Scientist: The target is large ribosomal subunit protein bL21, from bacteria: MAYAVFKTGGKQYRVQAGDTIDVEKLSADVDSEVSFDEVLLVNDGSSTKVGAPVVDGATVKAKVVDQFRGKKVIAFKFKRRQGYHKTKGSRRHMTKLEITSIG

The starting nanobody, numbered sequentially along its chain, is: QVQLQESGGGLVQAGDSLRLSCAASGRTSSIFYMGWFRQAPGKEREFVAGIDWDDGRPHYADFVKGRFTISRDNVKNTVYLQMNSLKPEDTAVYYCAAFADDEDGGPGVVSAYWGQGTQVTVSS

Here is the predicted structure of the unmutated complex.
């Protein structure tokens, strides 16, 4: 069972080819291909390569499926100088990807 | 959601052995990889050894050259690093790390967890 771990948008994702994931917005058109070089780990089904910090020569490729706004994100804040901050919600711009290759 | 507790570091002489342990607690069923990294003063953190949690296969950095052996206890969710033939160049803080699936973060999202580090000092 081959998989890779890669980093984009400040988050890390464990993926196999054919997976669908949602990442922070990328400036790419729907149906275009994107590639990610910040690959932290690759398991090819029989062995694992672990990056130091990234796996040299490893790439994750994906097709952009959709550009959309994600679920509402509530930001938690502490009181500052005896002030009170209410919880504020916002929606993040997201890109839906279908993983096309790893390794 | 995963906590790592390291132990086993210390001061030894060149040629000696040490055995490091790292126990995982919390939501350990989501762990898919555990291993060891190290960081010497003024250097970047580097991979030492790791185990894929699905098949139990170990992996080693090239500099290990058979001197270190990683093993695990599935029941205790613990990894061990047996370090033999230690050299002064092995002096570093050794960190346990675990990669775990983070279902709350969305499809495919993973989190990395790190221990506090345990100092290994090898004197000549």
């Amino acid at each position: 069972m081959a998989y890779a771990v890669f980093k984009t948008g400040g988050k890390q994702y464990r993926v196999q080819a054919g997976d669908t994931i949602d990442v922070e917005k990328l400036s790419a058109d729907v149906d275009s291909e994107v590639s990610f070089d910040e690959v932290l780990l690759v398991n090819d089904g029989s062995s694992t390569k672990v990056g130091a910090p990234v796996v040299d020569g490893a790439t994750v490729k994906a097709k952009v499926v959709d550009q959309f706004r994600g679920k509402k994100v509530i930001a938690f804040k502490f009181k500052r100088r005896q002030g009170y901050h209410k919880t504020k919600g916002s929606r993040r711009h997201m890109t839906k990807l279908e993983i096309t290759s790893i390794g | 959601q995963v906590q790592l507790q390291e132990s086993g570091g210390g001061l030894v002489q060149a040629g000696d052995s040490l055995r490091l342990s790292c126990a995982a607690s919390g939501r350990t069923s989501s762990i898919f990889y555990m291993g060891w990294f190290r960081q010497a003063p003024g250097k970047e953190r580097e991979f030492v050894a790791g185990i894929d949690w699905d098949d139990g296969r170990p992996h080693y950095a090239d500099f290990v050259k058979g001197r270190f052996t990683i093993s695990r206890d599935n029941v205790k969710n613990t990894v061990y690093l047996q370090m033999n033939s230690l050299k002064p160049e092995d002096t570093a803080v050794y960190y346990c790390a675990a990669f775990a699936d983070d279902e709350d973060g969305g499809p495919g999202v993973v989190s990395a967890y790190w221990g506090q580090g345990t100092q290994v000092t090898v004197s000549s």

Colleague: All the structures and changes in binding here are computed, and none has been confirmed by measurement.

Scientist: With that nanobody as the reference, what does Val110 to Trp in CDR3 do?

Colleague: It ranks far lower. Val110 forms a backbone-to-backbone hydrogen bond with the target's Gln12 and rests against Gln12 and Arg14. With Trp, the nanobody cannot be placed reliably. The indole is probably too bulky for a spot where the backbones come so close.

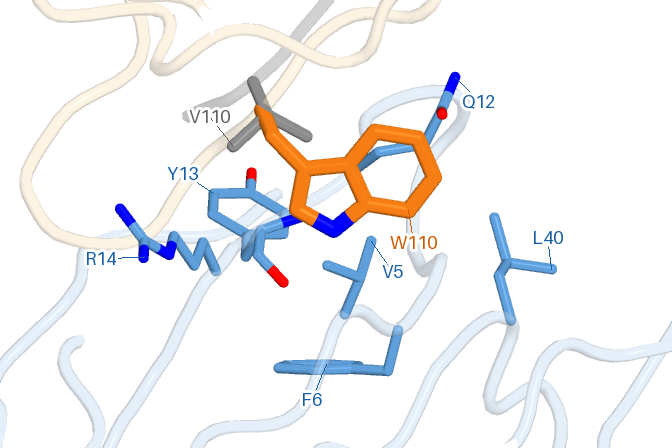
Val110 to Trp overlaid on the reference pose near the target's Gln12 and Arg14, with the old side chain gray, the new one orange and target residues blue. Each close-up shows one of several predicted models, with close polar atoms joined by dashes; a bond that most other predictions lack is treated as absent in the text.

Scientist: What about Phe32 to Tyr in CDR1, with Phe99 to Leu, Pro107 to Gly and Gly108 to Asp in CDR3?

Colleague: That variant is expected to be a much weaker binder. In the reference, Phe32 lies against the target's Tyr3, Val5 and Arg14, and Phe99 also meets Val5. Pro107 only grazes the target, while Gly108 hydrogen-bonds to Arg14, backbone to backbone. No dependable complex emerges, and no single edit can be blamed.

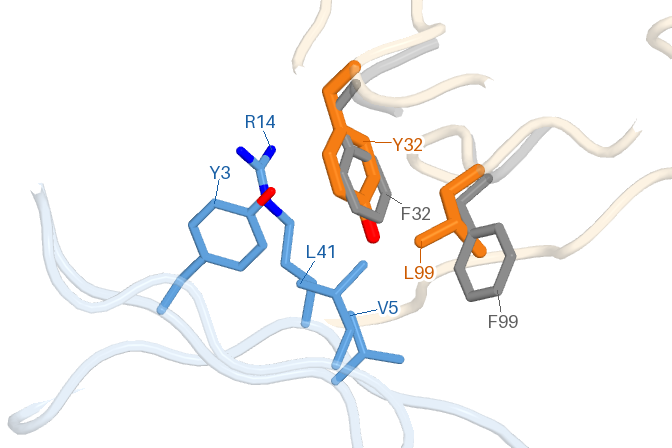
Phe32 to Tyr and Phe99 to Leu overlaid on the reference pose, with the target's Tyr3, Val5, Arg14 and Leu41.

Scientist: And Phe32 to Ala, Tyr33 to Gly, Phe99 to Thr and Pro107 to Leu?

Colleague: These also rank far lower, leaving the binding position uncertain. Tyr33 in CDR1 normally covers the target's Leu41, Thr48 and Val50. Removing its ring along with both phenylalanines plausibly strips away too much hydrophobic contact.

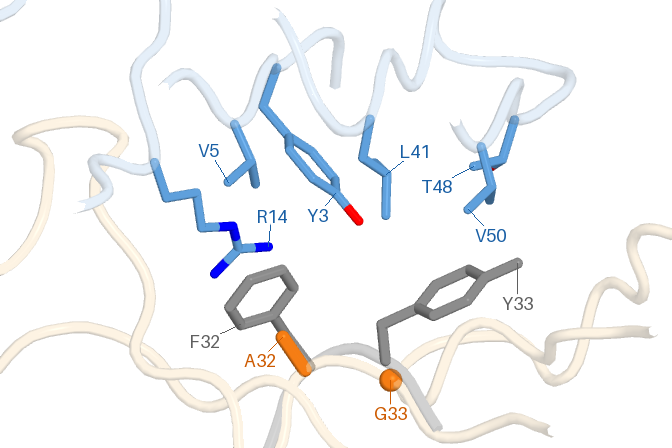
Phe32 to Ala and Tyr33 to Gly overlaid on the reference pose, with the target's Tyr3, Val5, Leu41 and Val50.

Scientist: The next round combines Phe32 to Tyr, His59 to Tyr, Phe99 to Ser and Asp101 to Ile. How does it fare?

Colleague: It is expected to reduce affinity sharply. His59 in CDR2 hydrogen-bonds to the target's Thr48, including its backbone, and Asp101 in CDR3 forms a salt bridge with the target's Arg14. Ile cannot supply that charge, nor Ser the bulk of Phe99, but without a trustworthy model of the complex the effects are inseparable.

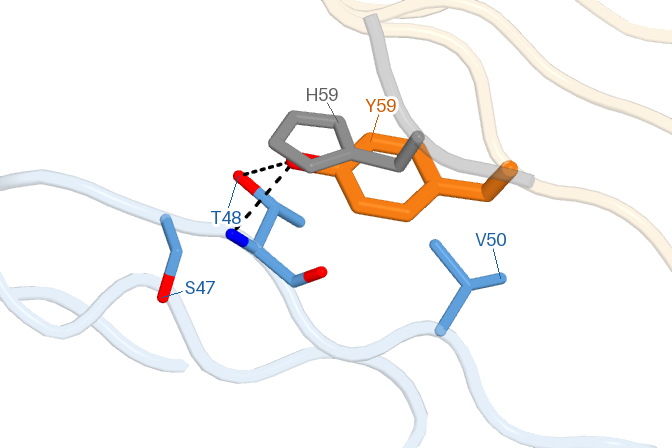
His59 to Tyr beside the target's Ser47, Thr48 and Val50.

Scientist: What happens with Asp101 to Pro alone?

Colleague: It ranks lower. The salt bridge to the target's Arg14 disappears, and Pro makes no lasting contact in its place. The lost charge pairing is the likely cost, though proline may also constrain the loop.

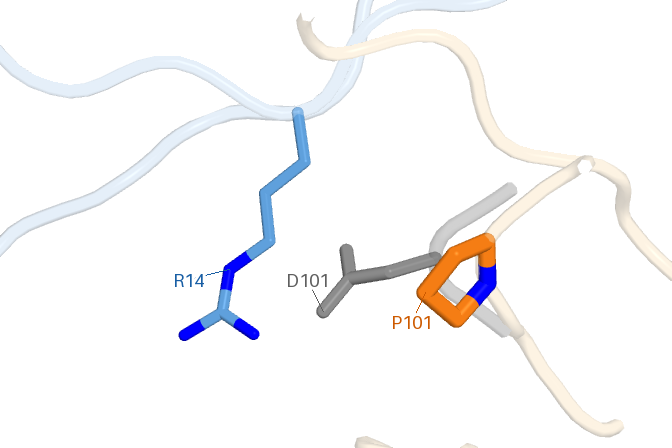
Asp101 to Pro near the target's Arg14.

Scientist: And Gly108 to Leu?

Colleague: The ranking is essentially unchanged. Leu keeps the backbone bond to the target's Arg14 and adds contact with its Asp19 and Ile21, while the nanobody's Gly105 gains a backbone hydrogen bond to the target's Lys11. There seems to be room for a side chain, but these additions bring no clear predicted benefit, so Gly stays.

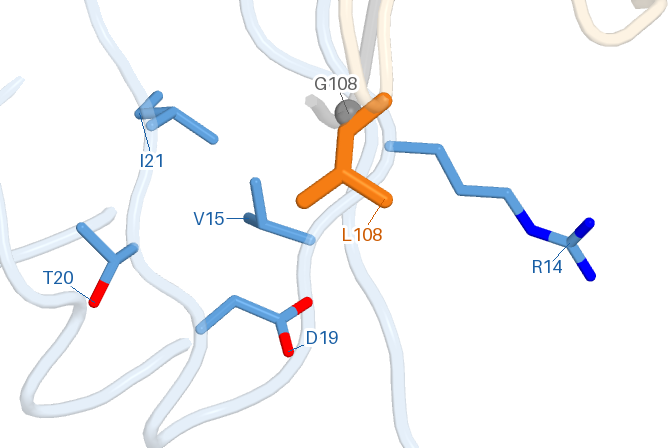
Gly108 to Leu with the target's Arg14, Asp19 and Ile21.

Scientist: How does Phe32 to Leu compare?

Colleague: It is expected to be a far weaker binder, and it has no well-defined placement on the target. Leu is still hydrophobic, but it may not span the target's Tyr3, Val5 and Arg14 as the flat ring does.

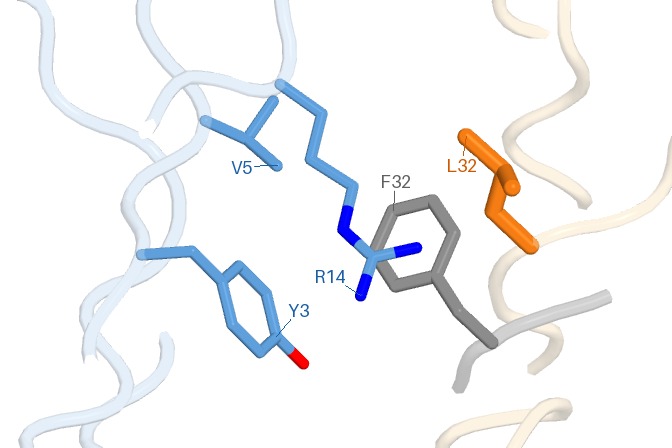
Phe32 to Leu with the target's Tyr3, Val5 and Arg14.

Scientist: What about Val109 to Tyr, in CDR3?

Colleague: It ranks about level with the reference. Val touches the target's Tyr13, and the larger ring keeps that contact while reaching Lys11 too. The position apparently accepts bulk without rewarding it, and the edit is not kept.

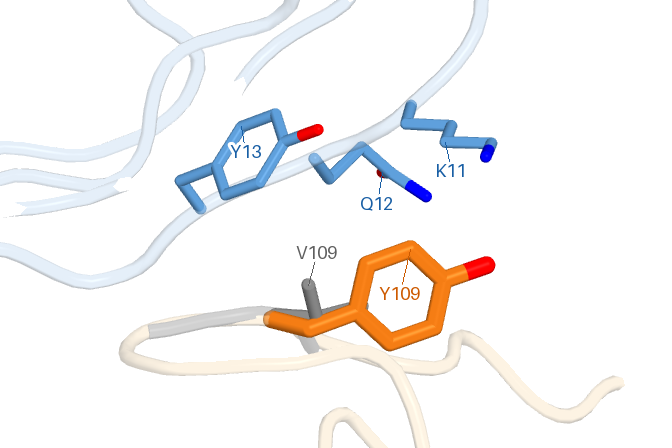
Val109 to Tyr beside the target's Lys11, Gln12 and Tyr13.

Scientist: And Arg57 to Gly, in CDR2?

Colleague: Expected affinity hardly moves. The hydrogen bond to the backbone of the target's Ser46 is lost, while the nanobody's Asp52 and Phe99 gain packing against the target's Tyr3 and Leu40, respectively. Either the bond contributes little or those contacts compensate. The reference keeps Arg.

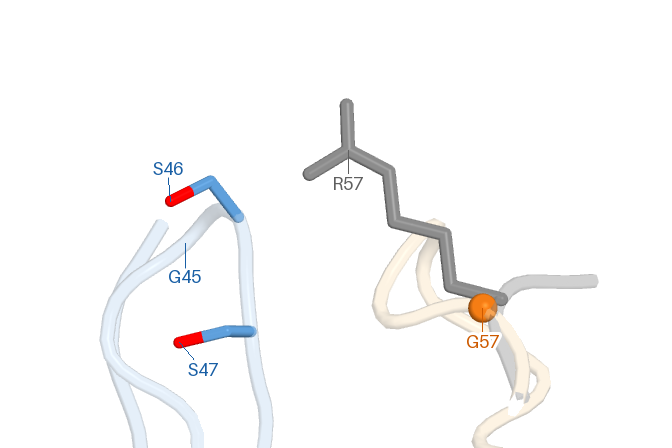
Arg57 to Gly near the target's Gly45, Ser46 and Ser47.

Scientist: What does Ala112 to Asp do in CDR3?

Colleague: It is expected to enhance affinity. Ala only brushes the target's Gln12, whereas Asp hydrogen-bonds to it. A carboxylate is a good acceptor for a glutamine amide, which probably explains the gain. This variant becomes the reference.

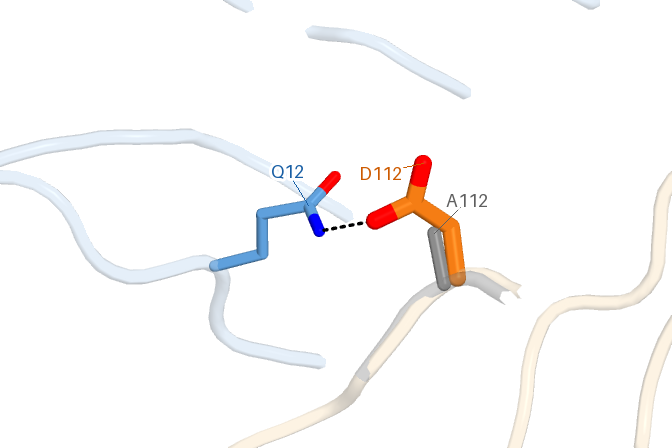
Ala112 to Asp beside the target's Gln12.

Scientist: From there, what about Phe32 to Leu, Asp101 to Asn, Val109 to Ile and Ser111 to Phe?

Colleague: The combination ranks far lower and yields no reliable complex. Asn lacks the charge for the salt bridge to the target's Arg14, Ile enlarges the side chain beside its Tyr13, and Phe replaces a serine with no persistent contact. Phe32 to Leu was very costly alone, so the others need not all be harmful.

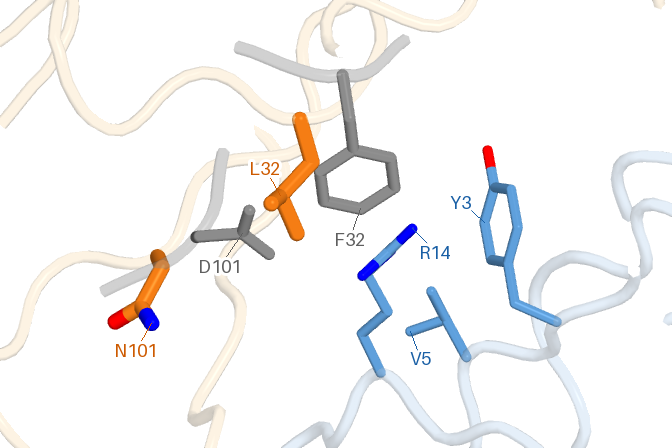
Phe32 to Leu and Asp101 to Asn with the target's Tyr3, Val5 and Arg14.

Scientist: And Phe99 to Trp?

Colleague: This one ranks higher. Phe sits against the target's Val5, while Trp instead hydrogen-bonds to its Gln12. The indole offers an NH donor that Phe lacks, which may suit this meeting of nonpolar and polar surface. Trp99 joins Asp112 in the reference.

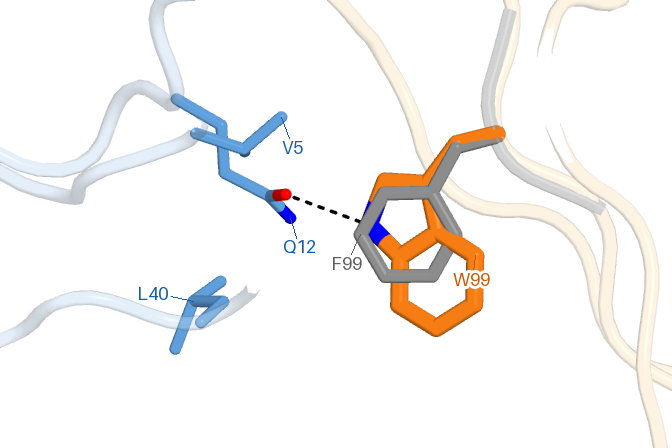
Phe99 to Trp with the target's Val5, Gln12 and Leu40.

Scientist: How about Asp54 to Gly, Trp99 to Leu, Val109 to Asp and Ser111 to Val?

Colleague: Together they are expected to reduce affinity greatly. Gly cannot make the salt bridge from Asp54 in CDR2 to the target's Arg14, Leu cannot reproduce the indole's bond to Gln12, and Asp puts a charge where Val met the target's Tyr13. The complex is too uncertain to show which matters most.

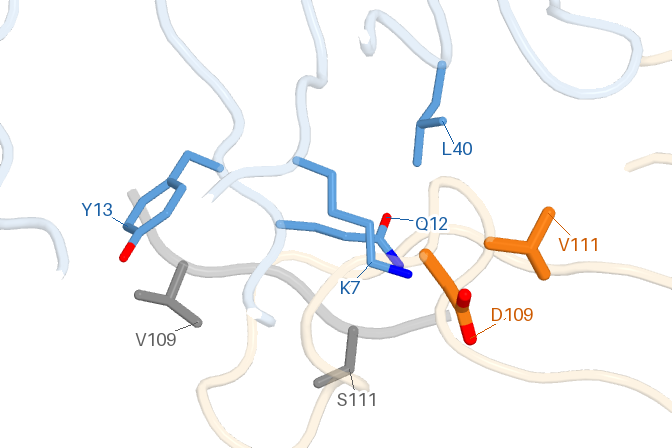
Val109 to Asp and Ser111 to Val overlaid on the reference pose, with the target's Lys7, Gln12, Tyr13 and Leu40.

Scientist: What comes of Phe32 to Ile, Asp52 to Glu, Gly105 to Lys and Val110 to Ala?

Colleague: They rank about the same as the reference and are not carried forward. Ile32 keeps the target's Tyr3 and Arg14 but loses Val5. In CDR2, the longer Glu52 retains hydrogen bonds to the target's Tyr3 and Asn43 and adds one to Thr48. Ala110 preserves the backbone bond to Gln12 without the side-chain packing, and Lys105, like Gly, scarcely reaches the target's Lys11.

Elsewhere, Trp99 gains contact with the target's Leu41 and Asp54 loses its salt bridge. Gains may offset losses, but in this company position 32 manages without a ring.

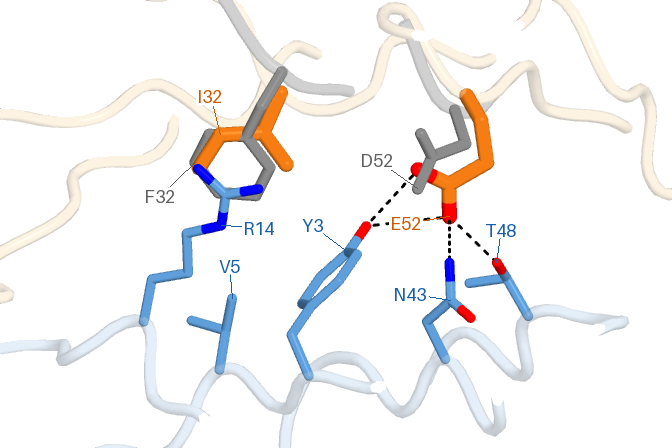
Asp52 to Glu and Phe32 to Ile with the target's Tyr3, Val5, Arg14, Asn43 and Thr48.

Scientist: And Phe32 to Tyr by itself?

Colleague: It ranks far lower. Tyr still meets the target's Tyr3, Val5 and Arg14, but the nanobody's Trp99 loses its bond to Gln12. The added hydroxyl may disturb the neighboring fit, though the contacts don't fully explain so large a drop.

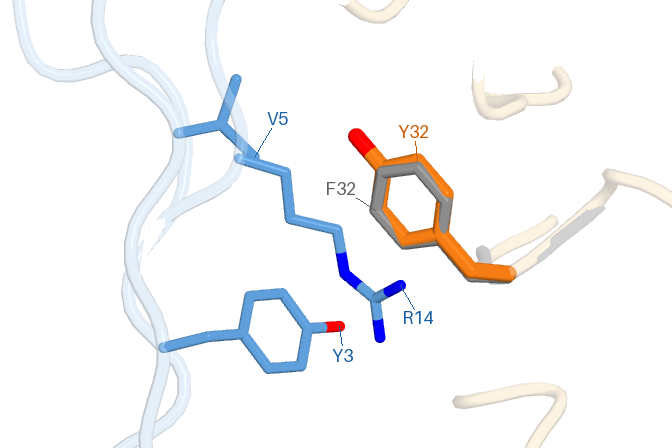
Phe32 to Tyr with the target's Tyr3, Val5 and Arg14.

Scientist: What about His59 to Tyr by itself?

Colleague: The result is expected to be a much weaker binder. Tyr touches the target's Ser47 and Thr48 and hydrogen-bonds to Thr48, but loses the bond His makes to that residue's backbone. The compact imidazole may be better shaped to reach the strand's main chain.

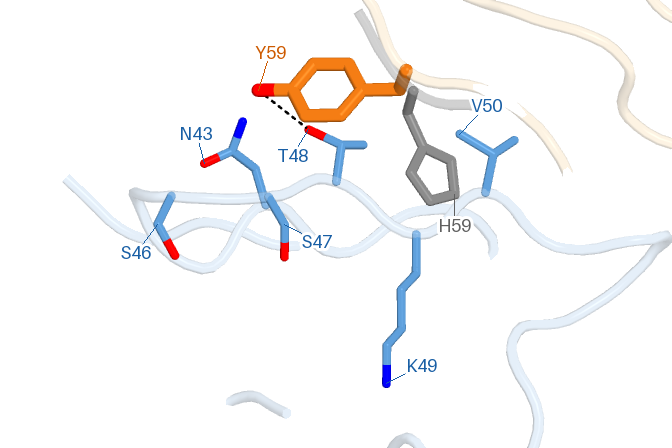
His59 to Tyr with the target's Ser46, Ser47, Thr48 and Val50.

Scientist: How do Tyr33 to Phe, Asp54 to Asn, Asp55 to Gly and Gly108 to Tyr fare together?

Colleague: They are expected to give a stronger binder, and all enter the reference. Phe33 still covers the target's Leu41, Thr48 and Val50, so the hydroxyl looks dispensable. Asn54 gives up the salt bridge to Arg14, and Gly55 loses a faint contact with the target's Asn43. Tyr108 keeps the backbone bond to Arg14 and adds packing against the target's Asp19 and Ile21.

Elsewhere, Asp52 trades its bonds to the target's Tyr3 and Asn43 for one to Thr48, and Arg57 loses a bond to the backbone of the target's Gly45. Trp99 picks up the target's Leu41, and Val110 its Val5. Better packing may outweigh the polar losses, but no edit can take the credit, especially as Leu108 reached the same residues without a gain.

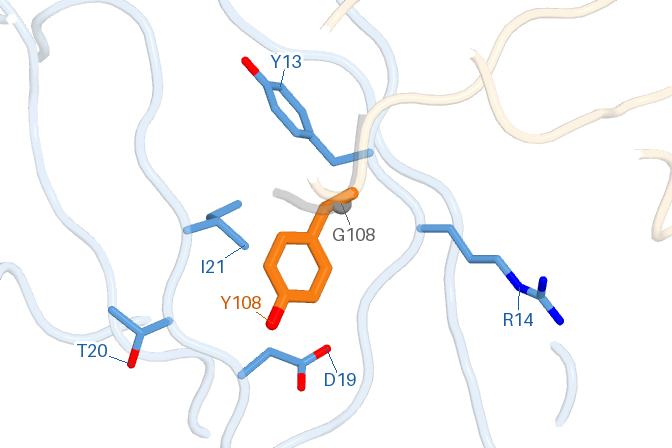
Gly108 to Tyr with the target's Tyr13, Arg14, Asp19 and Ile21.

Scientist: And Val109 to Pro?

Colleague: That is expected to reduce affinity substantially. Pro touches the target's Lys11 and Tyr13, as Tyr did harmlessly, but neighboring Tyr108 loses its backbone bond to Arg14 while gaining contact with Tyr13. In CDR2, Asp52 switches from the target's Thr48 to Asn43, and Arg57 lets go of the target's Ser46. Proline's constrained backbone probably distorts the pairing between CDR3 and the target strand.

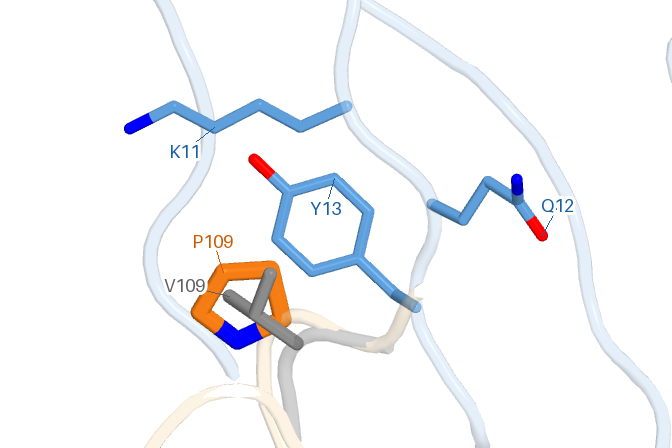
Val109 to Pro beside the target's Lys11, Gln12 and Tyr13.

Scientist: What does Phe32 to Leu do in this reference?

Colleague: It ranks lower. Leu keeps contact with the target's Arg14 but loses Tyr3 and Val5, again suggesting that it covers this patch less well. Phe stays.

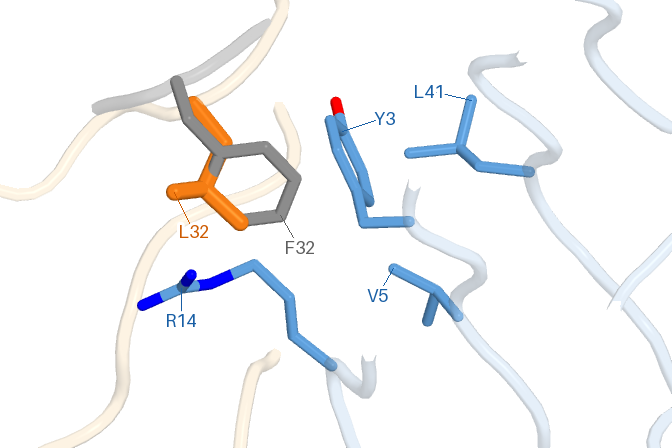
Phe32 to Leu with the target's Tyr3, Val5, Arg14 and Leu41.

Scientist: Which design is best overall?

Colleague: The one carrying Tyr33 to Phe, Asp54 to Asn, Asp55 to Gly, Phe99 to Trp, Gly108 to Tyr and Ala112 to Asp. It ranks far higher than the start, and its interface is predicted with confidence.

Its sequence is: QVQLQESGGGLVQAGDSLRLSCAASGRTSSIFFMGWFRQAPGKEREFVAGIDWNGGRPHYADFVKGRFTISRDNVKNTVYLQMNSLKPEDTAVYYCAAWADDEDGGPYVVSDYWGQGTQVTVSS

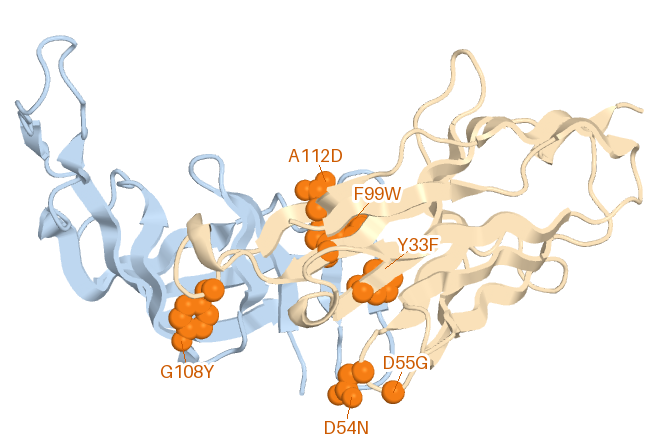
The whole final complex, with the target pale blue, the nanobody pale orange and side chains that differ from the start as orange spheres.

Scientist: So what does this target want from a binder?

Colleague: The predictions favor a CDR3 that pairs its backbone, at positions 108 and 110, with the target's Arg14 and Gln12. Around that pairing, they favor an acidic side chain at 101 for Arg14, and hydrogen-bonding partners for Gln12 in Trp99 and Asp112. Positions 108 and 109 tolerate large side chains, while 110 seems to need a small one.

They also favor Phe32 over the target's Tyr3, Val5 and Arg14, an aromatic ring at 33 over its Leu41, Thr48 and Val50, and His59 bonded to the Thr48 backbone. The framework's Phe37 and Phe47 also contact Val50, but go untested. The contacts from binder positions 54 and 57 appear more negotiable.

The predicted liabilities are Tyr or Leu at 32, Tyr at 59, Pro at 101 or 109, Trp at 110, and stripping several interface rings at once.